# Mutating an antibody Fv against a Draconibacterium halophilum protein

The target is a radical SAM C-terminal extension domain-containing protein from Draconibacterium halophilum.

Target sequence, possibly a single domain: MDAINATAKRGIYTGAHLILGLPGESRETILAHADKMNELPITALKLHQLQLVKGTIMAKQMKTNPEWFQFYTADEYIDLTVDFIERLSPDIAIERFVSQSPKDLLISPDWGLKNFEFVAKVEKRLEERGTWQGKLRAKNE

Starting Fv, numbered sequentially along each chain: VH: EVQLVESGGGLVQPGGSLRLSCAASEFNIRYVSVSWVRQAPGKGLEWVSVIRLLGQTRYADSVKGRFTISRDSSKNTLYLQMNSLRAEDTAVYYCARPDDDDDKEYWGQGTLVTVSS VL: DIQMTQPPSPLFASVGDRVTITCRASQSIINIYAWYQQKPGKAPKLLIYKASTLDSGVPSRFSGSGSETEFTLTISSLQPDDFATYYCQQNGGGIWTFGQGTKVEIK

Here is the predicted structure of the unmutated complex.
């Protein structure tokens, strides 16, 4: 399944939503989404993690095929996020790094972090790694 | 409780400059997108500018090149530097924190800027 | 740019009426509509975010629905406190866009 929900229009501000880490996606595939985002005429991107929510088809799939699912610790997801944004054009503004589901419906993951706390950790990780958005952006080829 | 308090409005002549401040409490302004929105007398709401996560900025076409959004993390304050002011910049200026999954949108009470001879 | 269009002001209604305000975007947008209420001399007040989620403290007579290019605010039974101007707002795509406002006035 395509992880991308995008509305594109030339010459305007447009946004897209992207889940980093759908079931069955390799790290290589996840990071390659940055190249796809860079080619879209978008100006903003909302990122969010895969969330398992009560009553969804995905929650049922997890019970029967748990091997399809990879859930990250917060620290692992921070590194994945930094790896992703290293490849993302600095012309695309990130509006959100993570999403929240209602606590009583959320099965996994529950990192106990508010969105702004996640932002702070991503910024710190960028500084620690000496990297920034777009540093490793692939050239058009 | 989250609060946003604007200040720095006043009367200024065309061509003049003014710097608006928006003091934030109960959240760190560095890690949340924050915007300026204005409303001219008797008119609707007009978005002016935003500073985003990781420091990216955007401006409405009507203010590009004249207005600069910035923030000072040590004072937890958002700024709008307004230069080359015109009569059409007369408005109440609000700062606003956009909606987020775990935090709701908040608006300040606004500060009036009047550009007049 | 995305244009947001609301019904022209005024929209006349009586206490107890079901009031519907439809906002149209000039192109499809994803799940980021908000509705604001504004009374004279006051800052805008958030009613609905994410198209259909009520802000805390907003009476249940307010509801939001819609997707893509058409979003609707509904007041199921208009109360005297509800005579105000209502704005729709798109807040995705990196900038905010507001409708021109619809003032609900007593019939």
């Amino acid at each position: 399944m395509d992880a991308i929900n995008a509305t594109a229009k030339r010459g305007i501000y447009t946004g897209a939503h992207l889940i980093l880490g759908l079931p069955g996606e390799s790290r290589e595939t996840i990071l390659a989404h940055a190249d796809k985002m860079n080619e879209l005429p978008i100006t903003a991107l909302k990122l969010h993690q895969l969330q398992l929510v009560k009553g969804t088809i995905m929650a049922k799939q997890m019970k029967t095929n748990p091997e399809w699912f990879q859930f990250y610790t917060a620290d692992e997801y921070i590194d994945l996020t930094v790896d992703f944004i290293e490849r993302l054009s600095p012309d695309i503004a990130i509006e959100r790094f993570v999403s929240q589901s209602p606590k009583d419906l959320l099965i996994s993951p529950d990192w106990g972090l508010k969105n702004f706390e996640f932002v702070a950790k991503v910024e710190k990780r960028l500084e620690e790694r000496g990297t920034w958005q777009g540093k490793l952006r692939a050239k058009n080829e | 409780e989250v609060q946003l308090v604007e200040s720095g409005g006043g009367l200024v002549q065309p061509g003049g400059s003014l710097r608006l401040s928006c003091a934030a409490s109960e959240f760190n302004i560095r890690y949340v997108s924050v915007s300026w929105v204005r409303q001219a007398p008797g008119k609707g709401l007009e978005w002016v500018s935003v500073i985003r996560l990781l420091g990216q900025t955007r401006y409405a076409d009507s203010v590009k090149g004249r207005f600069t959004i910035s923030r000072d993390s040590s004072k937890n304050t958002l700024y709008l530097q307004m230069n080359s002011l015109r009569a059409e910049d007369t408005a109440v200026y609000y700062c606003a924190r956009p909606d987020d999954d775990d935090d709701k949108e908040y608006w300040g009470q606004g500060t009036l800027v009047t550009v007049s001879s | 740019d995305i244009q947001m269009t609301q019904p022209p002001s005024p929209l006349f209604a009586s206490v107890g009426d079901r009031v519907t305000i439809t906002c149209r975007a000039s192109q499809s947008i994803i799940n980021i509509y908000a509705w604001y209420q504004q009374k004279p001399g006051k800052a805008p007040k958030l009613l609905i975010y994410k198209a259909s989620t009520l802000d805390s403290g907003v009476p249940s007579r307010f509801s939001g629905s819609g997707s893509e290019t058409e979003f609707t605010l509904t007041i199921s039974s208009l109360q005297p406190d509800d005579f105000a101007t209502y704005y729709c707002q798109q807040n995705g795509g990196g900038i905010w866009t507001f409708g021109q406002g619809t003032k609900v006035e007593i019939k």

All structures and binding effects described here are predicted by computation, and none is measured in the laboratory.

1. Heavy-chain S33E likely makes the Fv a tighter binder than the starting design. The serine, in CDR-H1, has no steady contact with the target, and the longer glutamate only grazes target I94 and E95. Elsewhere, heavy-chain L53 and L54 lose their packing against target E95 and L126, respectively, and light-chain G93 loses a backbone hydrogen bond to target T43. These changes do not explain the gain, especially as one acid now lies near another. This design becomes the baseline.

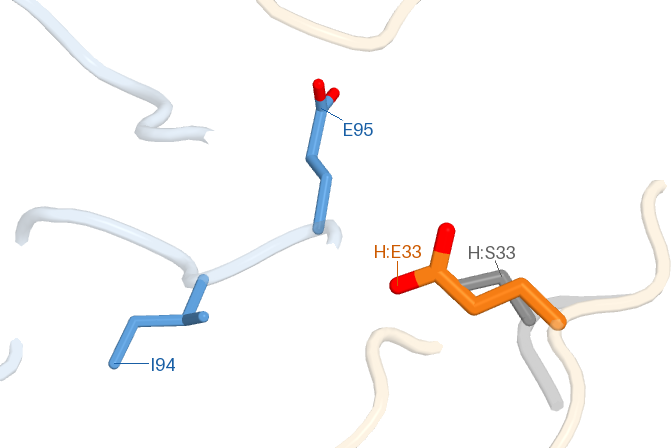
Heavy-chain S33E beside target I94 and E95, with the old side chain in gray, the new one in orange and target residues in blue. Only one of the repeated predictions is pictured each time, with dashes for its possible hydrogen bonds; the text goes by what most predictions agree on, which may be fewer bonds.

2. With light-chain Q27E, the baseline is predicted to remain by far the better binder. The CDR-L1 glutamine lightly touches target T7, R10 and I12. A glutamate might be expected to pair with that arginine, but the mutant cannot be placed on the target with confidence, and the faint original contacts offer no clear reason. Q27 is retained.

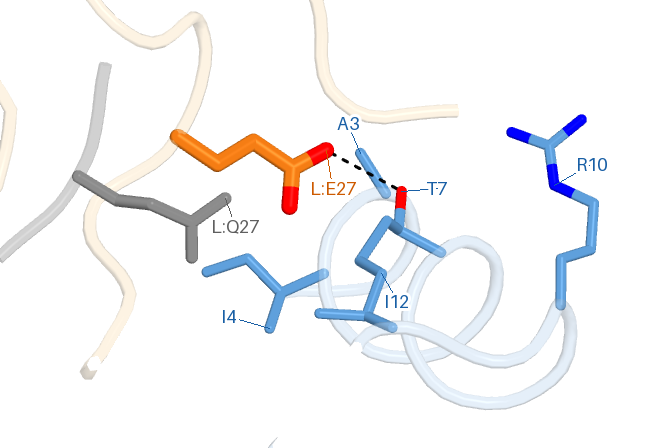
Light-chain Q27E with target A3, I4, T7, R10 and I12.

3. Light-chain G93A seems not to matter for predicted binding. The CDR-L3 glycine skims the target around Y13–G15, T43, A44 and E95. Alanine packs against target Y13 and T14 and forms a backbone hydrogen bond to T43, while light-chain Q27 settles against target I12. There is evidently room for a methyl group, but the added contacts bring no clear benefit, and the baseline keeps its glycine.

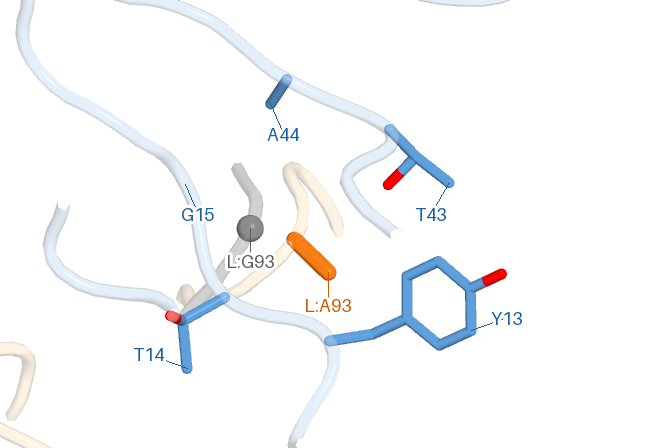
Light-chain G93A with target Y13, T14, G15, T43 and A44.

4. In the presence of heavy-chain R30H, modelled binding appears greatly diminished. The CDR-H1 arginine forms a salt bridge with target E123. Histidine is shorter and mostly uncharged at neutral pH, so it probably cannot sustain that pairing, although the mutant has no reliable pose in which to check. The arginine stays.

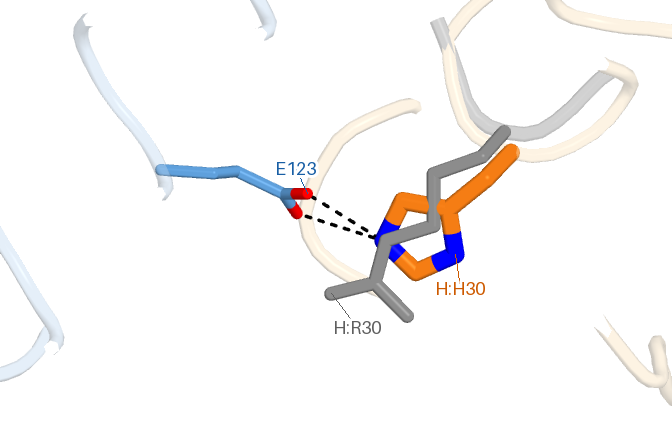
Heavy-chain R30H with target E123.

5. Heavy-chain Q56L likely makes the Fv a much looser binder than the baseline. From CDR-H2, the glutamine hydrogen-bonds to target Q133 and the backbone of P90, and rests against A93. Leucine could offer packing, but its side chain cannot form hydrogen bonds. Their loss is a plausible cause, though the mutant's placement is uncertain. The mutation is not kept.

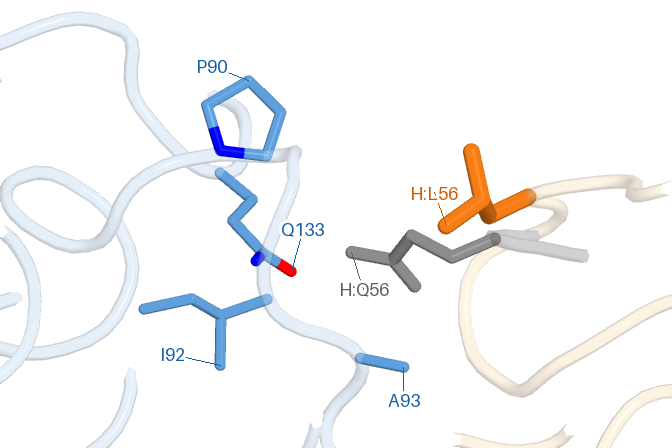
Heavy-chain Q56L with target P90, I92, A93 and Q133.

6. If heavy-chain Y59F and D102S are combined with light-chain I30L and N91F, the baseline is expected to be much the better binder. Of the original residues, heavy-chain D102 in CDR-H3 is the most engaged, packing on target Q100 and hydrogen-bonding to the backbone of N115. Heavy-chain Y59 (CDR-H2) and light-chain N91 (CDR-L3) only brush target Y13 and E95, respectively, and light-chain I30 (CDR-L1) has no steady contact. No dependable complex emerges, and this design alone cannot assign the loss to any one mutation. All four are discarded.

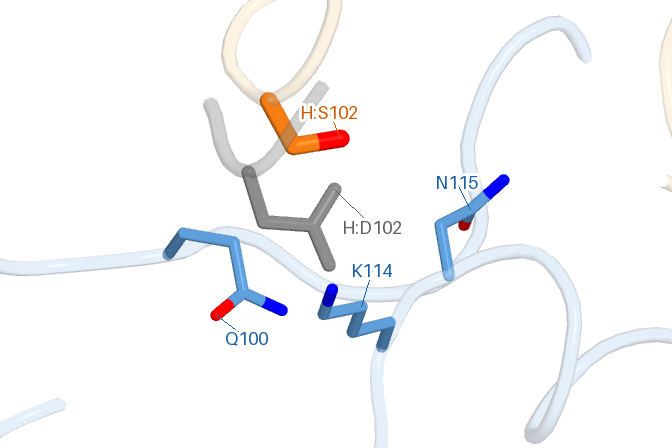
Heavy-chain D102S with target Q100, K114 and N115.

7. Light-chain G92E seems to help predicted binding. The CDR-L3 glycine just reaches target Y13, and glutamate extends this light contact to T7 and G15. Across the interface, heavy-chain D102 gains packing against target K114. The wider reach or a small adjustment of the pose may contribute, but the glutamate makes no salt bridge that would explain the gain directly. E92 enters the baseline.

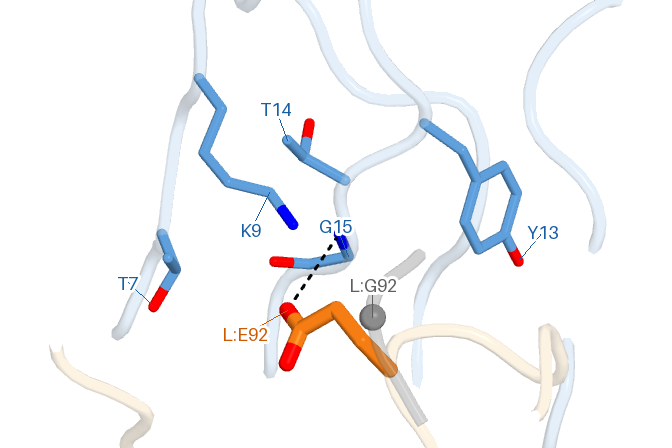
Light-chain G92E with target T7, K9, Y13, T14 and G15.

8. With heavy-chain D102S alone, computed binding appears sharply diminished. The aspartate lies against target Q100, K114 and N115 and accepts a hydrogen bond from the N115 backbone. Serine has less reach and no negative charge, which probably leaves it unable to hold this loop, and no trustworthy pose is found. This mutation could therefore have been enough to cause the loss in design 6. D102 remains.

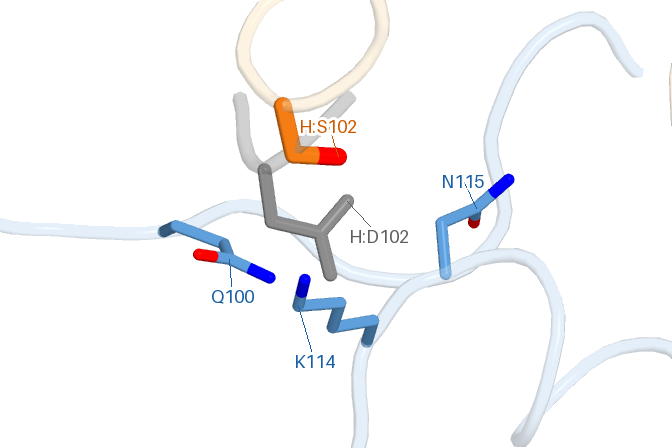
Heavy-chain D102S with target Q100, K114 and N115.

9. Heavy-chain D101K and D103N, together with light-chain E92D and G94S, likely make a far looser binder. In the baseline's CDR-H3, D101 forms a salt bridge with target R96, packs on Q100 and hydrogen-bonds to its backbone, while D103 barely meets target F116. In CDR-L3, E92 lightly touches target T7, Y13 and G15, and the G94 backbone bonds to target E95. Putting a lysine opposite an arginine is the obvious suspect, but the mutations are not separated and the resulting pose is unreliable. The baseline is unchanged.

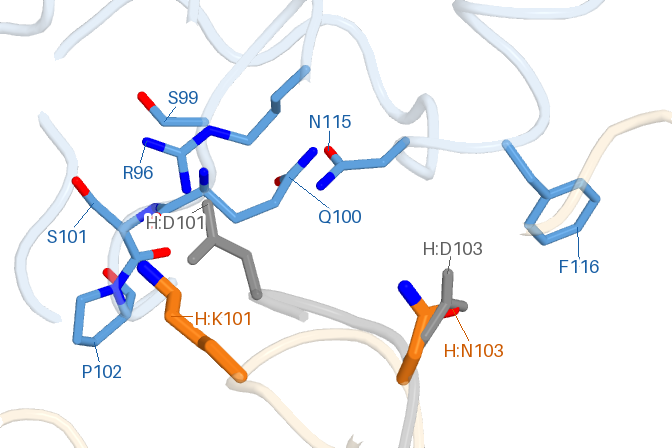
Heavy-chain D101K and D103N, laid onto the earlier design's pose, with target R96, S99, Q100, S101, P102, N115 and F116.

10. With light-chain G93W, the baseline is predicted to be outperformed. Where glycine makes only glancing contact, tryptophan packs along target T14, G15, A16 and H17 and against A44 and K46. Neighbouring light-chain E92 also gains a backbone hydrogen bond to target K46. The broad indole ring plausibly helps by covering surface that the alanine of design 3 could not reach. W93 is carried forward.

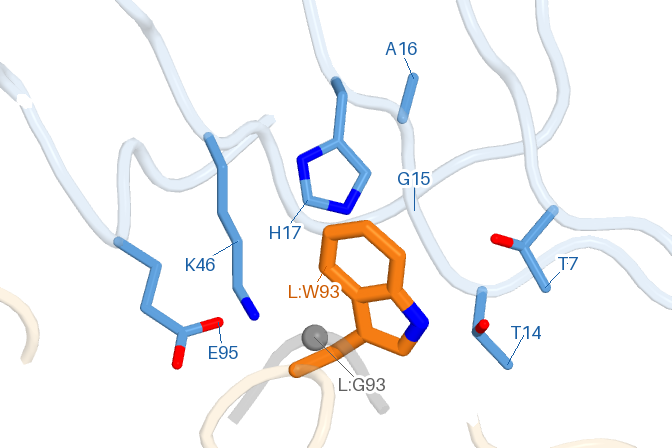
Light-chain G93W with target T7, T14, G15, A16, H17, K46 and E95.

11. The combination of heavy-chain V32F, R52F and D100G with light-chain W93A seems to help predicted binding. In CDR-H1, F32 packs on target F116 as the valine did, now with an aromatic ring. In CDR-H2, F52 keeps the arginine's packing on target A93 and E95 but gives up the salt bridge to E95. Position 100 in CDR-H3 has no steady contact before or after. Light-chain A93 exchanges the tryptophan's broad footprint for target Y13 and T14, and the bond from light-chain E92 to target K46 disappears.

Heavy-chain L53 and L54 meanwhile regain their packing on target E95 and L126, respectively, and heavy-chain E33 sits close to the like charge of target E95. Better hydrophobic seating may outweigh the losses, but no single mutation can be credited. All four pass into the baseline.

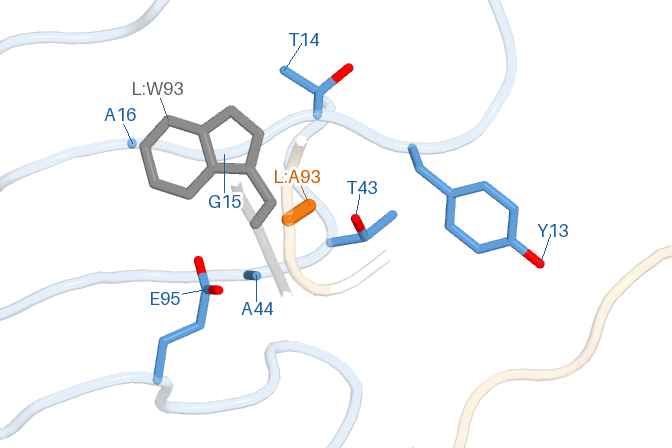
Light-chain W93A with target Y13, T14, G15, A16, T43, A44 and E95.

12. In the presence of heavy-chain L53V, D102N and D103T and light-chain E92P, modelled binding appears diminished. The CDR-H2 leucine packs on target E95, R96 and F97, whereas the shorter valine meets only V119. Heavy-chain N102 loses the aspartate's hold on target Q100 and N115, and T103 loses faint contact with N115 and F116. Light-chain P92 packs on target R10 but lacks the hydrogen bond that E92 now makes to the target G15 backbone. Heavy-chain L54 also leaves target I85 and L126, and light-chain A93 leaves T14. The interface thins in several places, so the cost may be shared, and none of these mutations is kept.

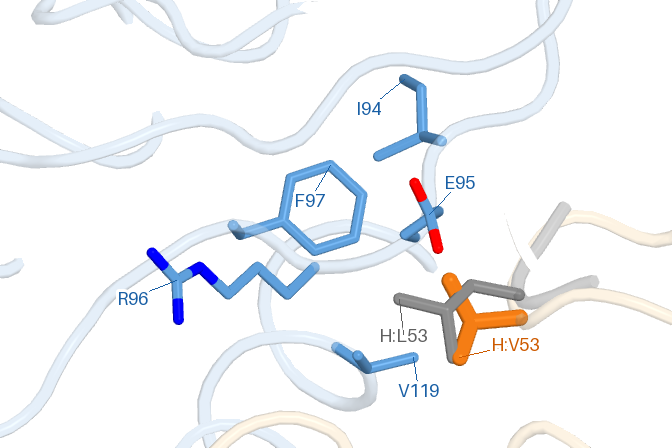
Heavy-chain L53V with target I94, E95, R96, F97 and V119.

13. Heavy-chain F52N likely makes the Fv a much looser binder than the baseline. Phenylalanine lies against target A93 and E95, as arginine did before it. The small, polar asparagine probably cannot fill that space, which suggests a need for a large side chain, though the mutant's binding mode is unresolved. F52 is retained.

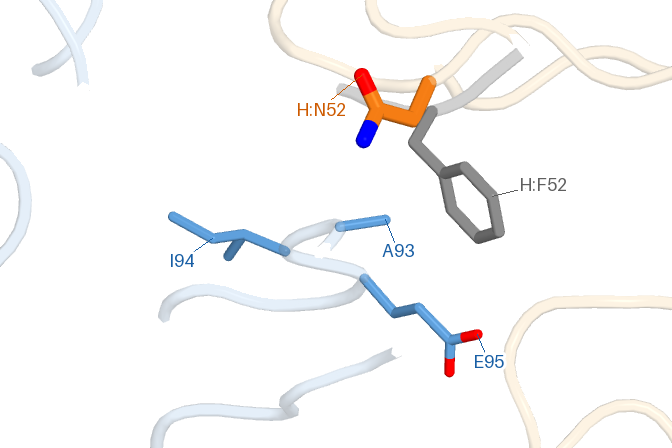
Heavy-chain F52N with target A93, I94 and E95.

14. With heavy-chain Y31S, the baseline is expected to be roughly matched. The CDR-H1 tyrosine packs on target F116, V119, A120 and E123 along a helix. Serine keeps only the F116 contact, and heavy-chain L54 loses its packing on target E123. The contacts do not explain why so much packing can go at so little cost. Without a gain, the tyrosine stays.

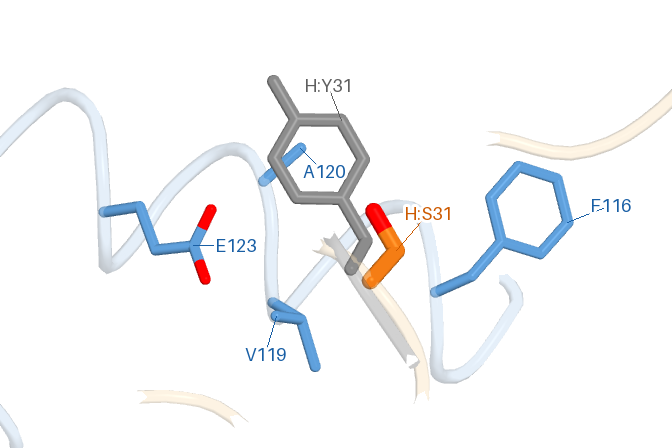
Heavy-chain Y31S with target F116, V119, A120 and E123.

The best design overall is design 11, which has a confidently modelled interface and is predicted to bind far better than the starting Fv. It carries heavy-chain V32F, S33E, R52F and D100G and light-chain G92E and G93A.

Final sequence: VH: EVQLVESGGGLVQPGGSLRLSCAASEFNIRYFEVSWVRQAPGKGLEWVSVIFLLGQTRYADSVKGRFTISRDSSKNTLYLQMNSLRAEDTAVYYCARPDGDDDKEYWGQGTLVTVSS VL: DIQMTQPPSPLFASVGDRVTITCRASQSIINIYAWYQQKPGKAPKLLIYKASTLDSGVPSRFSGSGSETEFTLTISSLQPDDFATYYCQQNEAGIWTFGQGTKVEIK

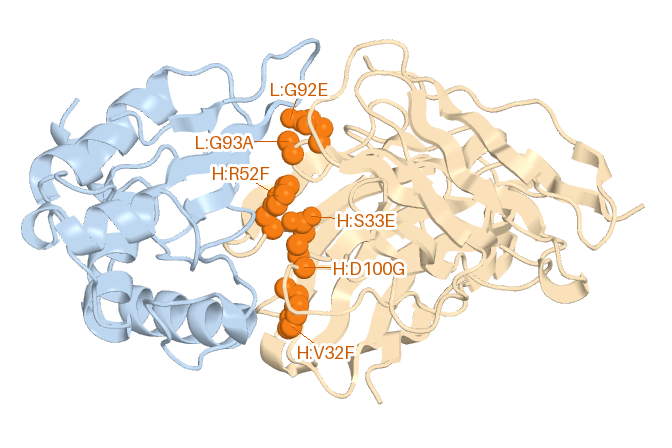
The final complex, with the target in pale blue, the binder in pale orange and the side chains that differ from the start as orange spheres.

For this target, the predictions favor a heavy chain with polar anchors around a hydrophobic centre. The best-supported anchors are a long, positive side chain at heavy-chain 30 for target E123, a hydrogen-bonding amide at 56 for target Q133 and the P90 and I92 backbone, and aspartate at 102 for the target N115 backbone. Aspartate at 101, paired with target R96, also looks important, though it is never changed alone. Between these, the models favor a large residue at heavy-chain 52 over target A93 and E95, with leucines at 53 and 54 around target F97. Glutamate at heavy-chain 33 helps for reasons that remain unclear, and the ring at 31 appears dispensable.

On the light chain, the predictions favor glutamate at 92 near target G15. Position 93 accepts alanine or tryptophan, with only tryptophan improving on glycine by itself. The changes to avoid are shortening or neutralizing the anchors, making heavy-chain 56 hydrophobic, shrinking heavy-chain 52 to a small polar residue, placing an acid at light-chain 27 and, more tentatively, setting a positive charge opposite target R96.